User: Which surface of this Campylobacter GNAT family acetyltransferase does the nanobody cover?

Target: MKFIFKHFSSLSVSEFYEIIRLRIKIFVVEQKCAYEECDEKDKDAYFLMVLSDDAQLVGTLRILKRGVSFPQISIGRVAVDARYRGQRIARQMLEAAINFYC

Starting nanobody: EVQLVESGGGLVQAGGSLRLSCAASGSISSNDILGWYRQAPGKQRVVVASIDSEGSSSYSNSVKGRFTISRDNAKNTVYLQMNSLKPEDTAVYYCWLYGFGGLLYWGQGTQVTVSS

Expert: It covers a target helix bearing R91, L94, E95 and I98, plus the neighbouring strand and loop around I75 and V78. All structures and binding outcomes here are computed predictions, not measurements. Numbering runs sequentially along each chain, without an antibody scheme.

User: What do the binder substitutions D52T, S58D and Y98M do?

Expert: D52 starts salt-bridged to target R91, S58 grazes target R91 and E95, and Y98 rests on target V78 and L94. Predicted affinity is about unchanged, so the start remains the current lead. In a shifted pose, D58 takes over the salt bridge, perhaps compensating for D52, while M98 keeps only target V78.

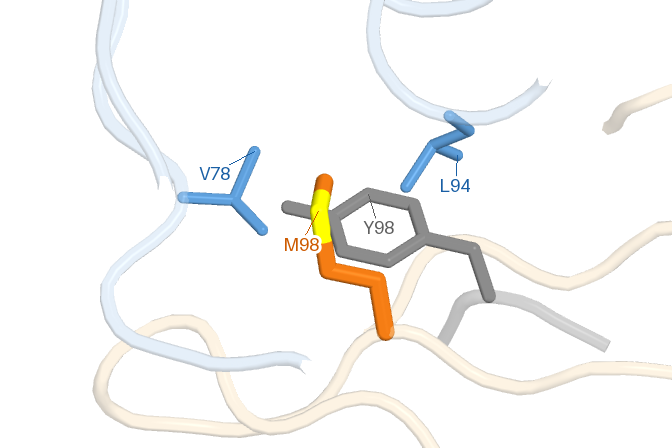
Y98M beside target V78 and L94, with the old side chain gray, the new one orange and target residues blue. Each close-up shows one of several predicted models, with close polar atoms joined by dashes; a bond that most other predictions lack is treated as absent in the text.

User: And Y98F, F100R and G101R?

Expert: Of these CDR3 residues, only Y98 has steady contacts. Predicted affinity rises, making this mutant the current lead. F98 lies against target I75 and L94, R101 reaches target F70, and R100 has no steady partner. Losing the hydroxyl may suit this nonpolar patch, but no substitution can be credited alone.

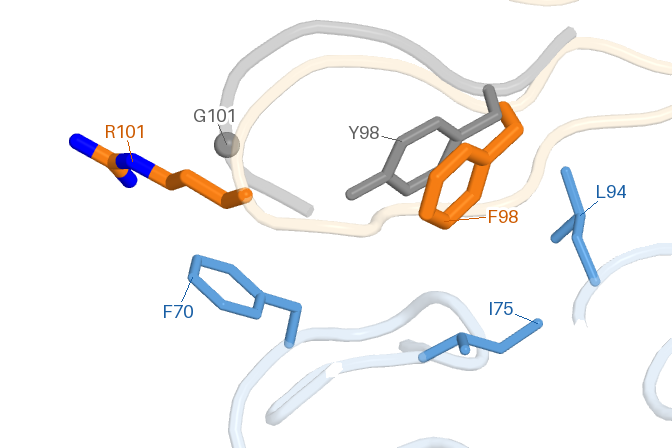
Y98F and G101R with target F70, I75 and L94.

User: What about Y105K?

Expert: Y105 in CDR3 touches target Q72. The mutant is predicted to bind more tightly and becomes the current lead. K105 makes no lasting contact, but the pose moves, bringing binder Y37 and R45 onto target I98. The benefit may be indirect.

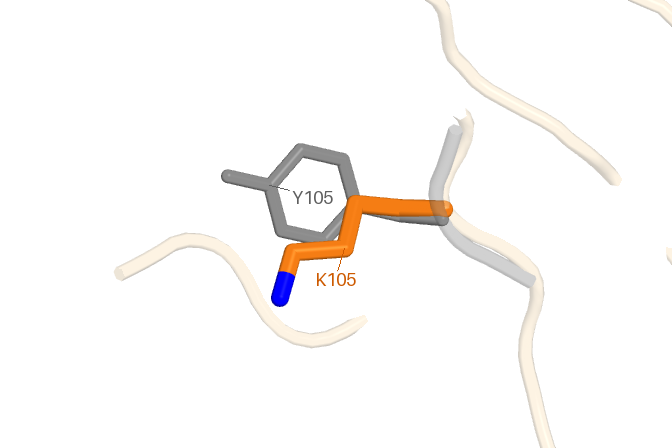
Y105K, with no target residue near enough to draw.

User: How does I33L fare?

Expert: I33 in CDR1 sits against target Q87, A90 and R91. Predicted affinity falls sharply. The binder shifts, and leucine only brushes target R91 and L94, suggesting that branching matters as well as hydrophobicity.

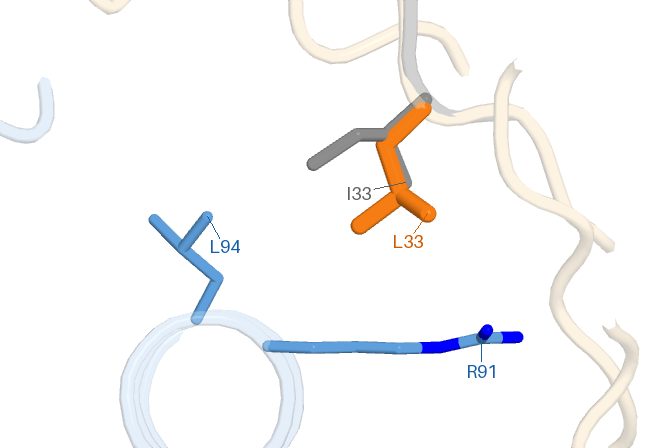
I33L near target R91 and L94.

User: D52I, S58D and F98Y together?

Expert: D52 pairs with target R91, S58 is peripheral, and F98 meets target V78 and L94. The predicted loss is large. Y98 hydrogen-bonds to the target I75 backbone, but the salt bridge disappears, and this time D58 lies near target E95, which probably repels it.

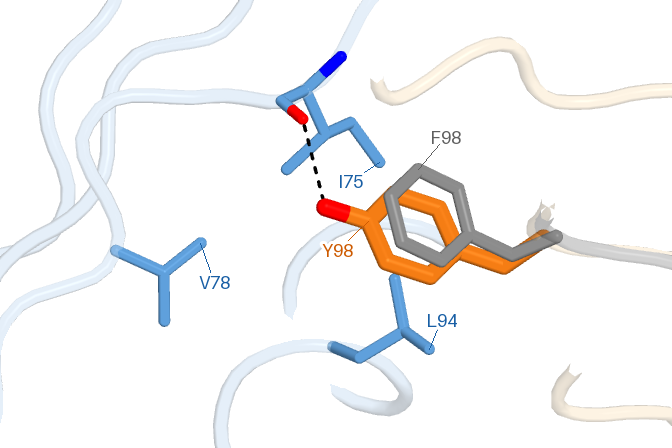
F98Y among target I75, V78 and L94.

User: What happens with S57E?

Expert: S57 in CDR2 only skims target R91. Predicted affinity holds level, and the current lead stays. Glutamate is just as loosely engaged, apparently too poorly placed to form a salt bridge.

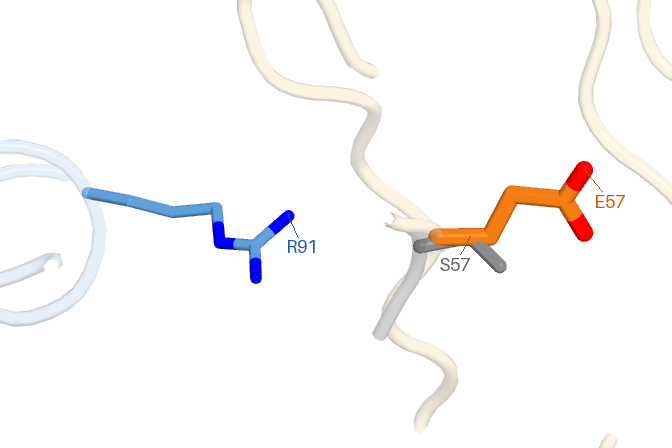
S57E beside target R91.

User: And E54G?

Expert: E54 in CDR2 has no steady partner. Predicted binding is much the same, so the substitution is not kept. Binder S53 gains a backbone hydrogen bond to target Q87, while glycine stays unengaged, suggesting this side chain contributes little.

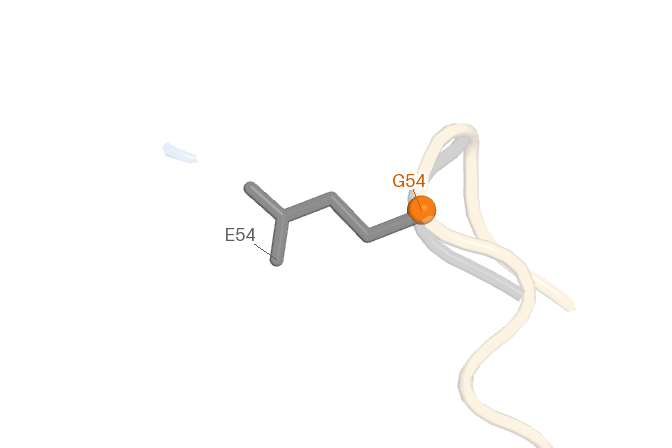
E54G, with no target residue within drawing range.

User: What about I33A, S58R and L104D?

Expert: I33 contacts the target helix and S58 grazes it. L104 in CDR3 touches target I75 and I98 and pairs backbones with the former. Predicted affinity is far lower, with no reliable pose. Placing a carboxylate against nonpolar residues is one plausible cause among the three changes.

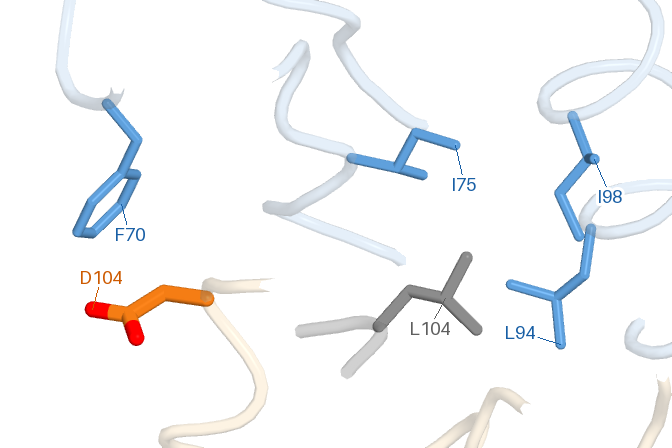
L104D overlaid on the earlier pose, with target F70, I75, L94 and I98.

User: And I33W, S58A and L104V at those positions?

Expert: Starting from the same contacts, this mutant is predicted to bind more weakly. The pose shifts, W33 loses target R91, V104 loses target I98 and the backbone bond, and A58 remains marginal. The new shapes may fit less well despite being nonpolar.

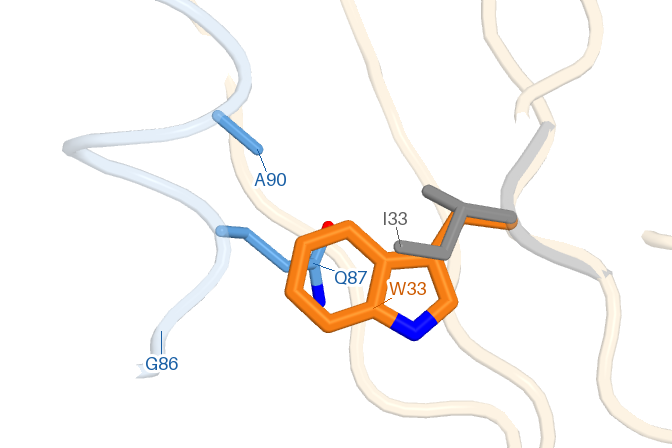
I33W with target G86, Q87 and A90.

User: How about I33L, S58E and L103P?

Expert: I33 and S58 face the helix, while L103 in CDR3 lightly touches target I75 and G76. The combination is expected to hurt badly, and no dependable pose emerges. I33L alone could explain that, though proline may also distort the loop.

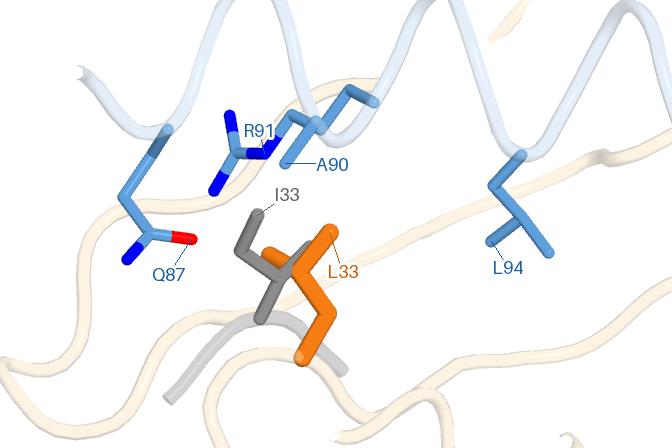
I33L with target Q87, A90, R91 and L94.

User: What does S50G do?

Expert: S50 in CDR2 lies against target R91 and hydrogen-bonds to target E95. Predicted affinity falls steeply, leaving the binder's placement uncertain. Losing the hydroxyl and loosening the backbone could both contribute.

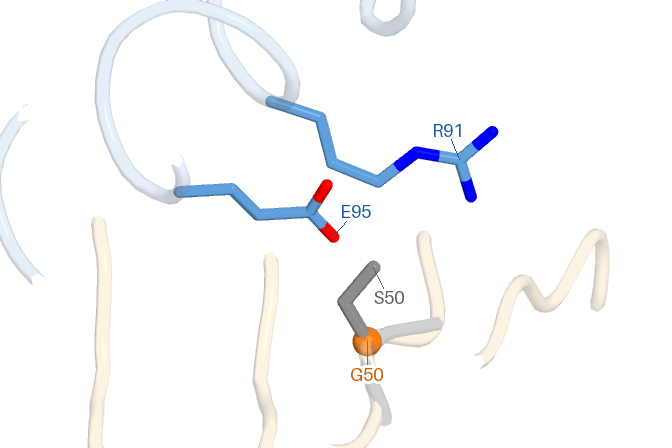
S50G overlaid on the earlier pose, with target R91 and E95.

User: N31Y, D52Y and F98W?

Expert: The backbone of N31 in CDR1 bonds to target Q87, D52 pairs with target R91, and F98 touches target V78 and L94. Predicted affinity is lower. In a shifted pose, Y31 reaches target Q31 and W98 contacts target V78, V80 and A90, but Y52 hardly engages. The new packing may not repay the lost polar contacts.

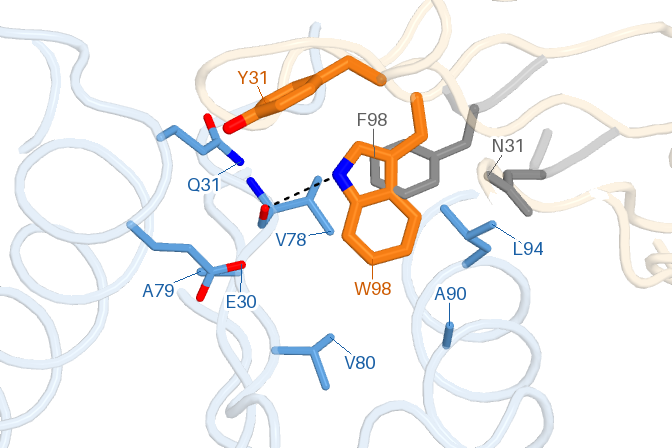
F98W and N31Y with target residues including Q31, V78, V80 and A90.

User: What about G102Y?

Expert: G102 in CDR3 forms backbone hydrogen bonds with the backbone of target R77 and V78. There is a large predicted loss, and no trustworthy pose. Such a close approach probably leaves no room for a ring.

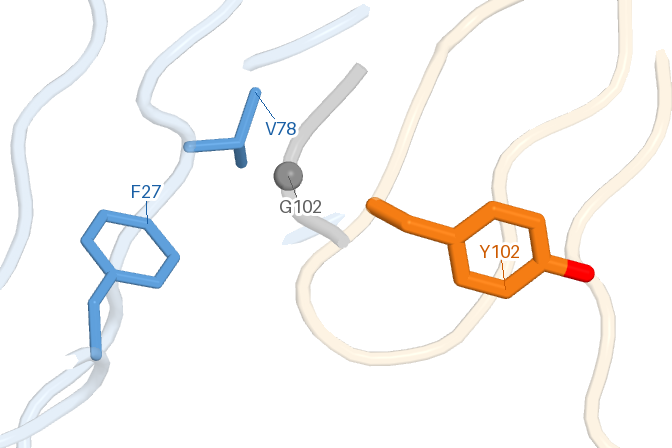
G102Y overlaid on the earlier pose, with target F27 and V78.

User: And G102P?

Expert: The same backbone pairing is involved. Predicted affinity is again far lower, with the pose unresolved. Proline lacks an amide hydrogen and restricts the backbone, so both mutants suggest a need for glycine's small size and flexibility.

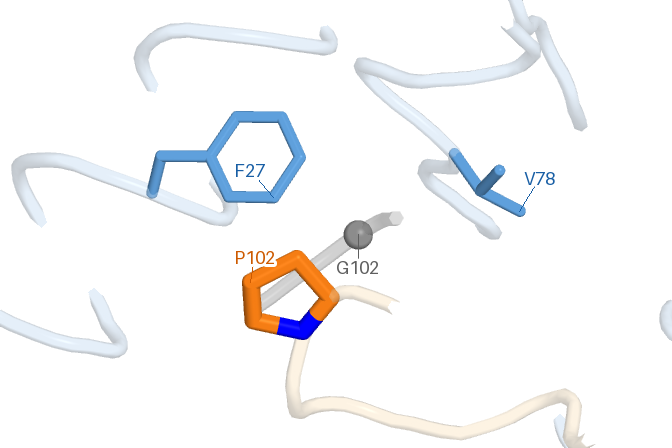
G102P overlaid on the earlier pose, with target F27 and V78.

User: How does D52R fare?

Expert: D52 touches target Q87 and salt-bridges to target R91. The mutant is predicted to bind far more weakly. The binder moves and R52 merely grazes target Q87, plausibly because attraction to target R91 becomes repulsion.

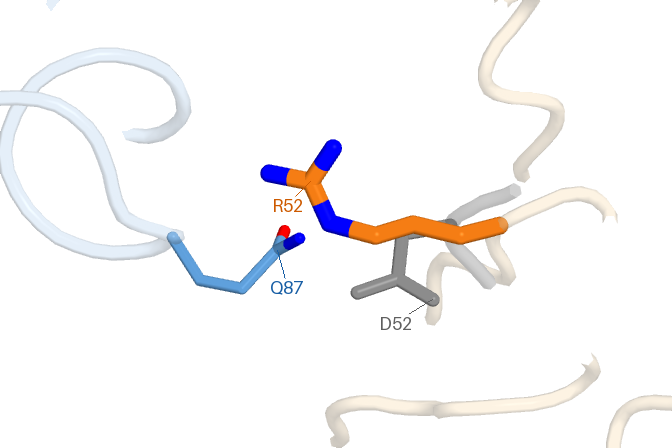
D52R near target Q87.

User: What about S50A?

Expert: Serine contacts target R91 and bonds to target E95. Replacing it is expected to hurt greatly. Alanine still touches target R91, but the hydrogen bond goes and the pose shifts, which points to the hydroxyl as important.

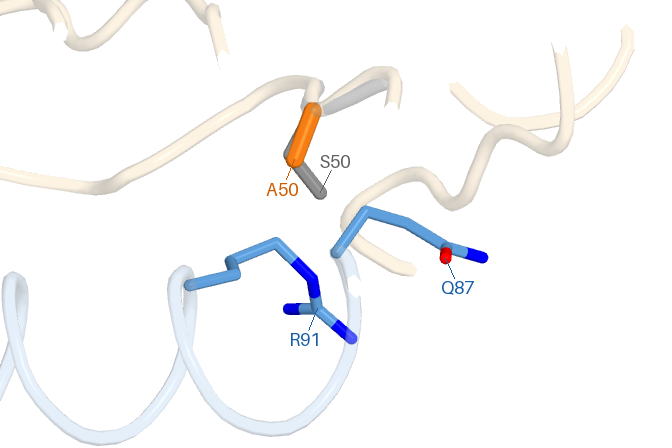
S50A with target Q87 and R91.

User: And S50E?

Expert: This replaces the same serine beside target R91 and E95. Predicted affinity falls a long way. Glutamate scarcely reaches target R91 in an altered pose, and is probably too long or repelled by target E95.

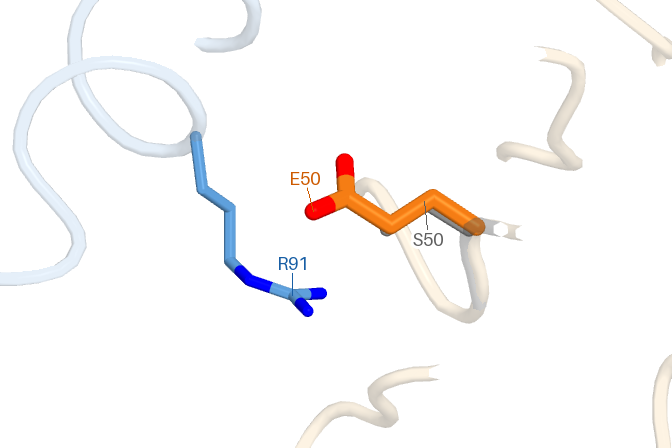
S50E beside target R91.

User: What does S58W do?

Expert: S58 in CDR2 only brushes target R91 and E95. There is a predicted gain, and this mutant becomes the current lead. Tryptophan lies against target R91, plausibly because a broad aromatic face suits arginine. The pose shifts, bringing binder V47 onto that arginine too. Binder R45 leaves target I73, as it does in several mutants with lower predicted affinity, so that loss alone seems not to decide the outcome.

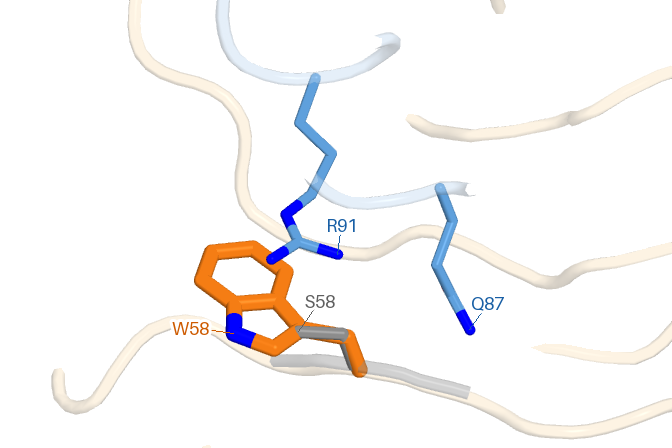
S58W with target Q87 and R91.

User: And I33K, W96Y and L104A?

Expert: I33 now touches target G86, Q87 and A90, W96 in CDR3 meets target R91 and L94, and L104 meets target I75 and L94. Predicted affinity falls. K33 disengages, Y96 keeps only target L94, and A104 only target I75. Reduced nonpolar packing is the likely shared cause.

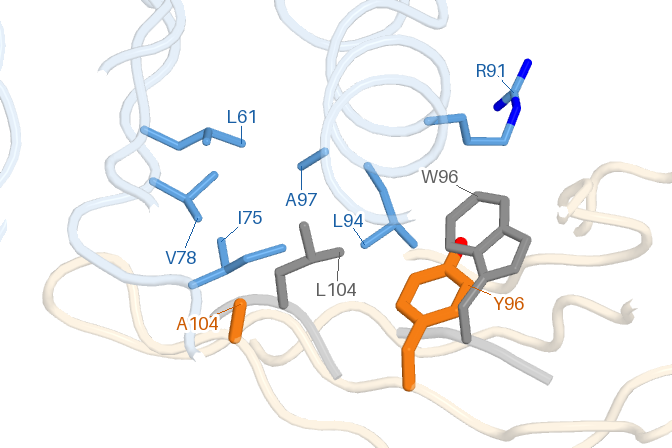
L104A and W96Y with target residues including I75, R91 and L94.

User: Which design is best overall?

Expert: The one carrying Y98F, F100R, G101R, Y105K and S58W, which is predicted to bind far more tightly than the start, with a confidently modelled interface.

Its sequence: EVQLVESGGGLVQAGGSLRLSCAASGSISSNDILGWYRQAPGKQRVVVASIDSEGSSWYSNSVKGRFTISRDNAKNTVYLQMNSLKPEDTAVYYCWLFGRRGLLKWGQGTQVTVSS

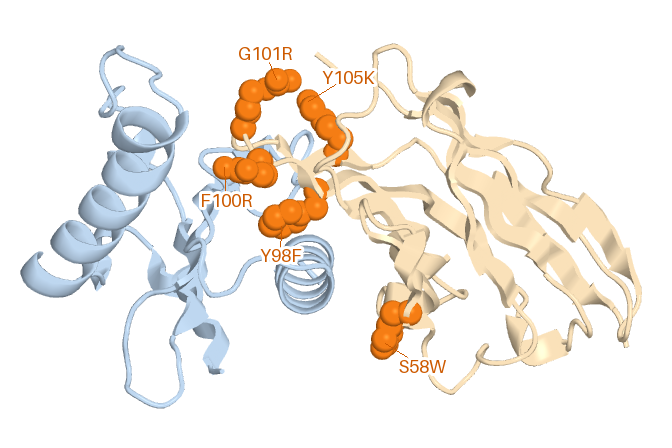
The whole complex, with the target pale blue, the binder pale orange and side chains that differ from the start as orange spheres.

User: What does this target want from a binder?

Expert: The predictions favor closely fitted nonpolar side chains along the target helix and strand. That means binder I33 against target G86, Q87 and A90, binder F98 against target V78, V80, A90 and M93, and binder L104 and W106 over target I75 and L94. Target R91 is a hub, contacted by binder V47, S50, W58 and W96, while framework Y37 and R45 hold target I98.

They also favor a small hydroxyl at binder position 50, which ends up bonding to target Q87 and R91, and glycine at 102. Binder D52 is retained, although it finishes against target Q87 without its salt bridge, and binder R100 pairs with target E30. Binder positions 54 and 57 appear tolerant. The predictions argue against replacing binder S50 or G102, reshaping I33 or putting arginine at 52. Shrinking or charging binder L104 also looks unfavorable, though that evidence comes only from combined substitutions.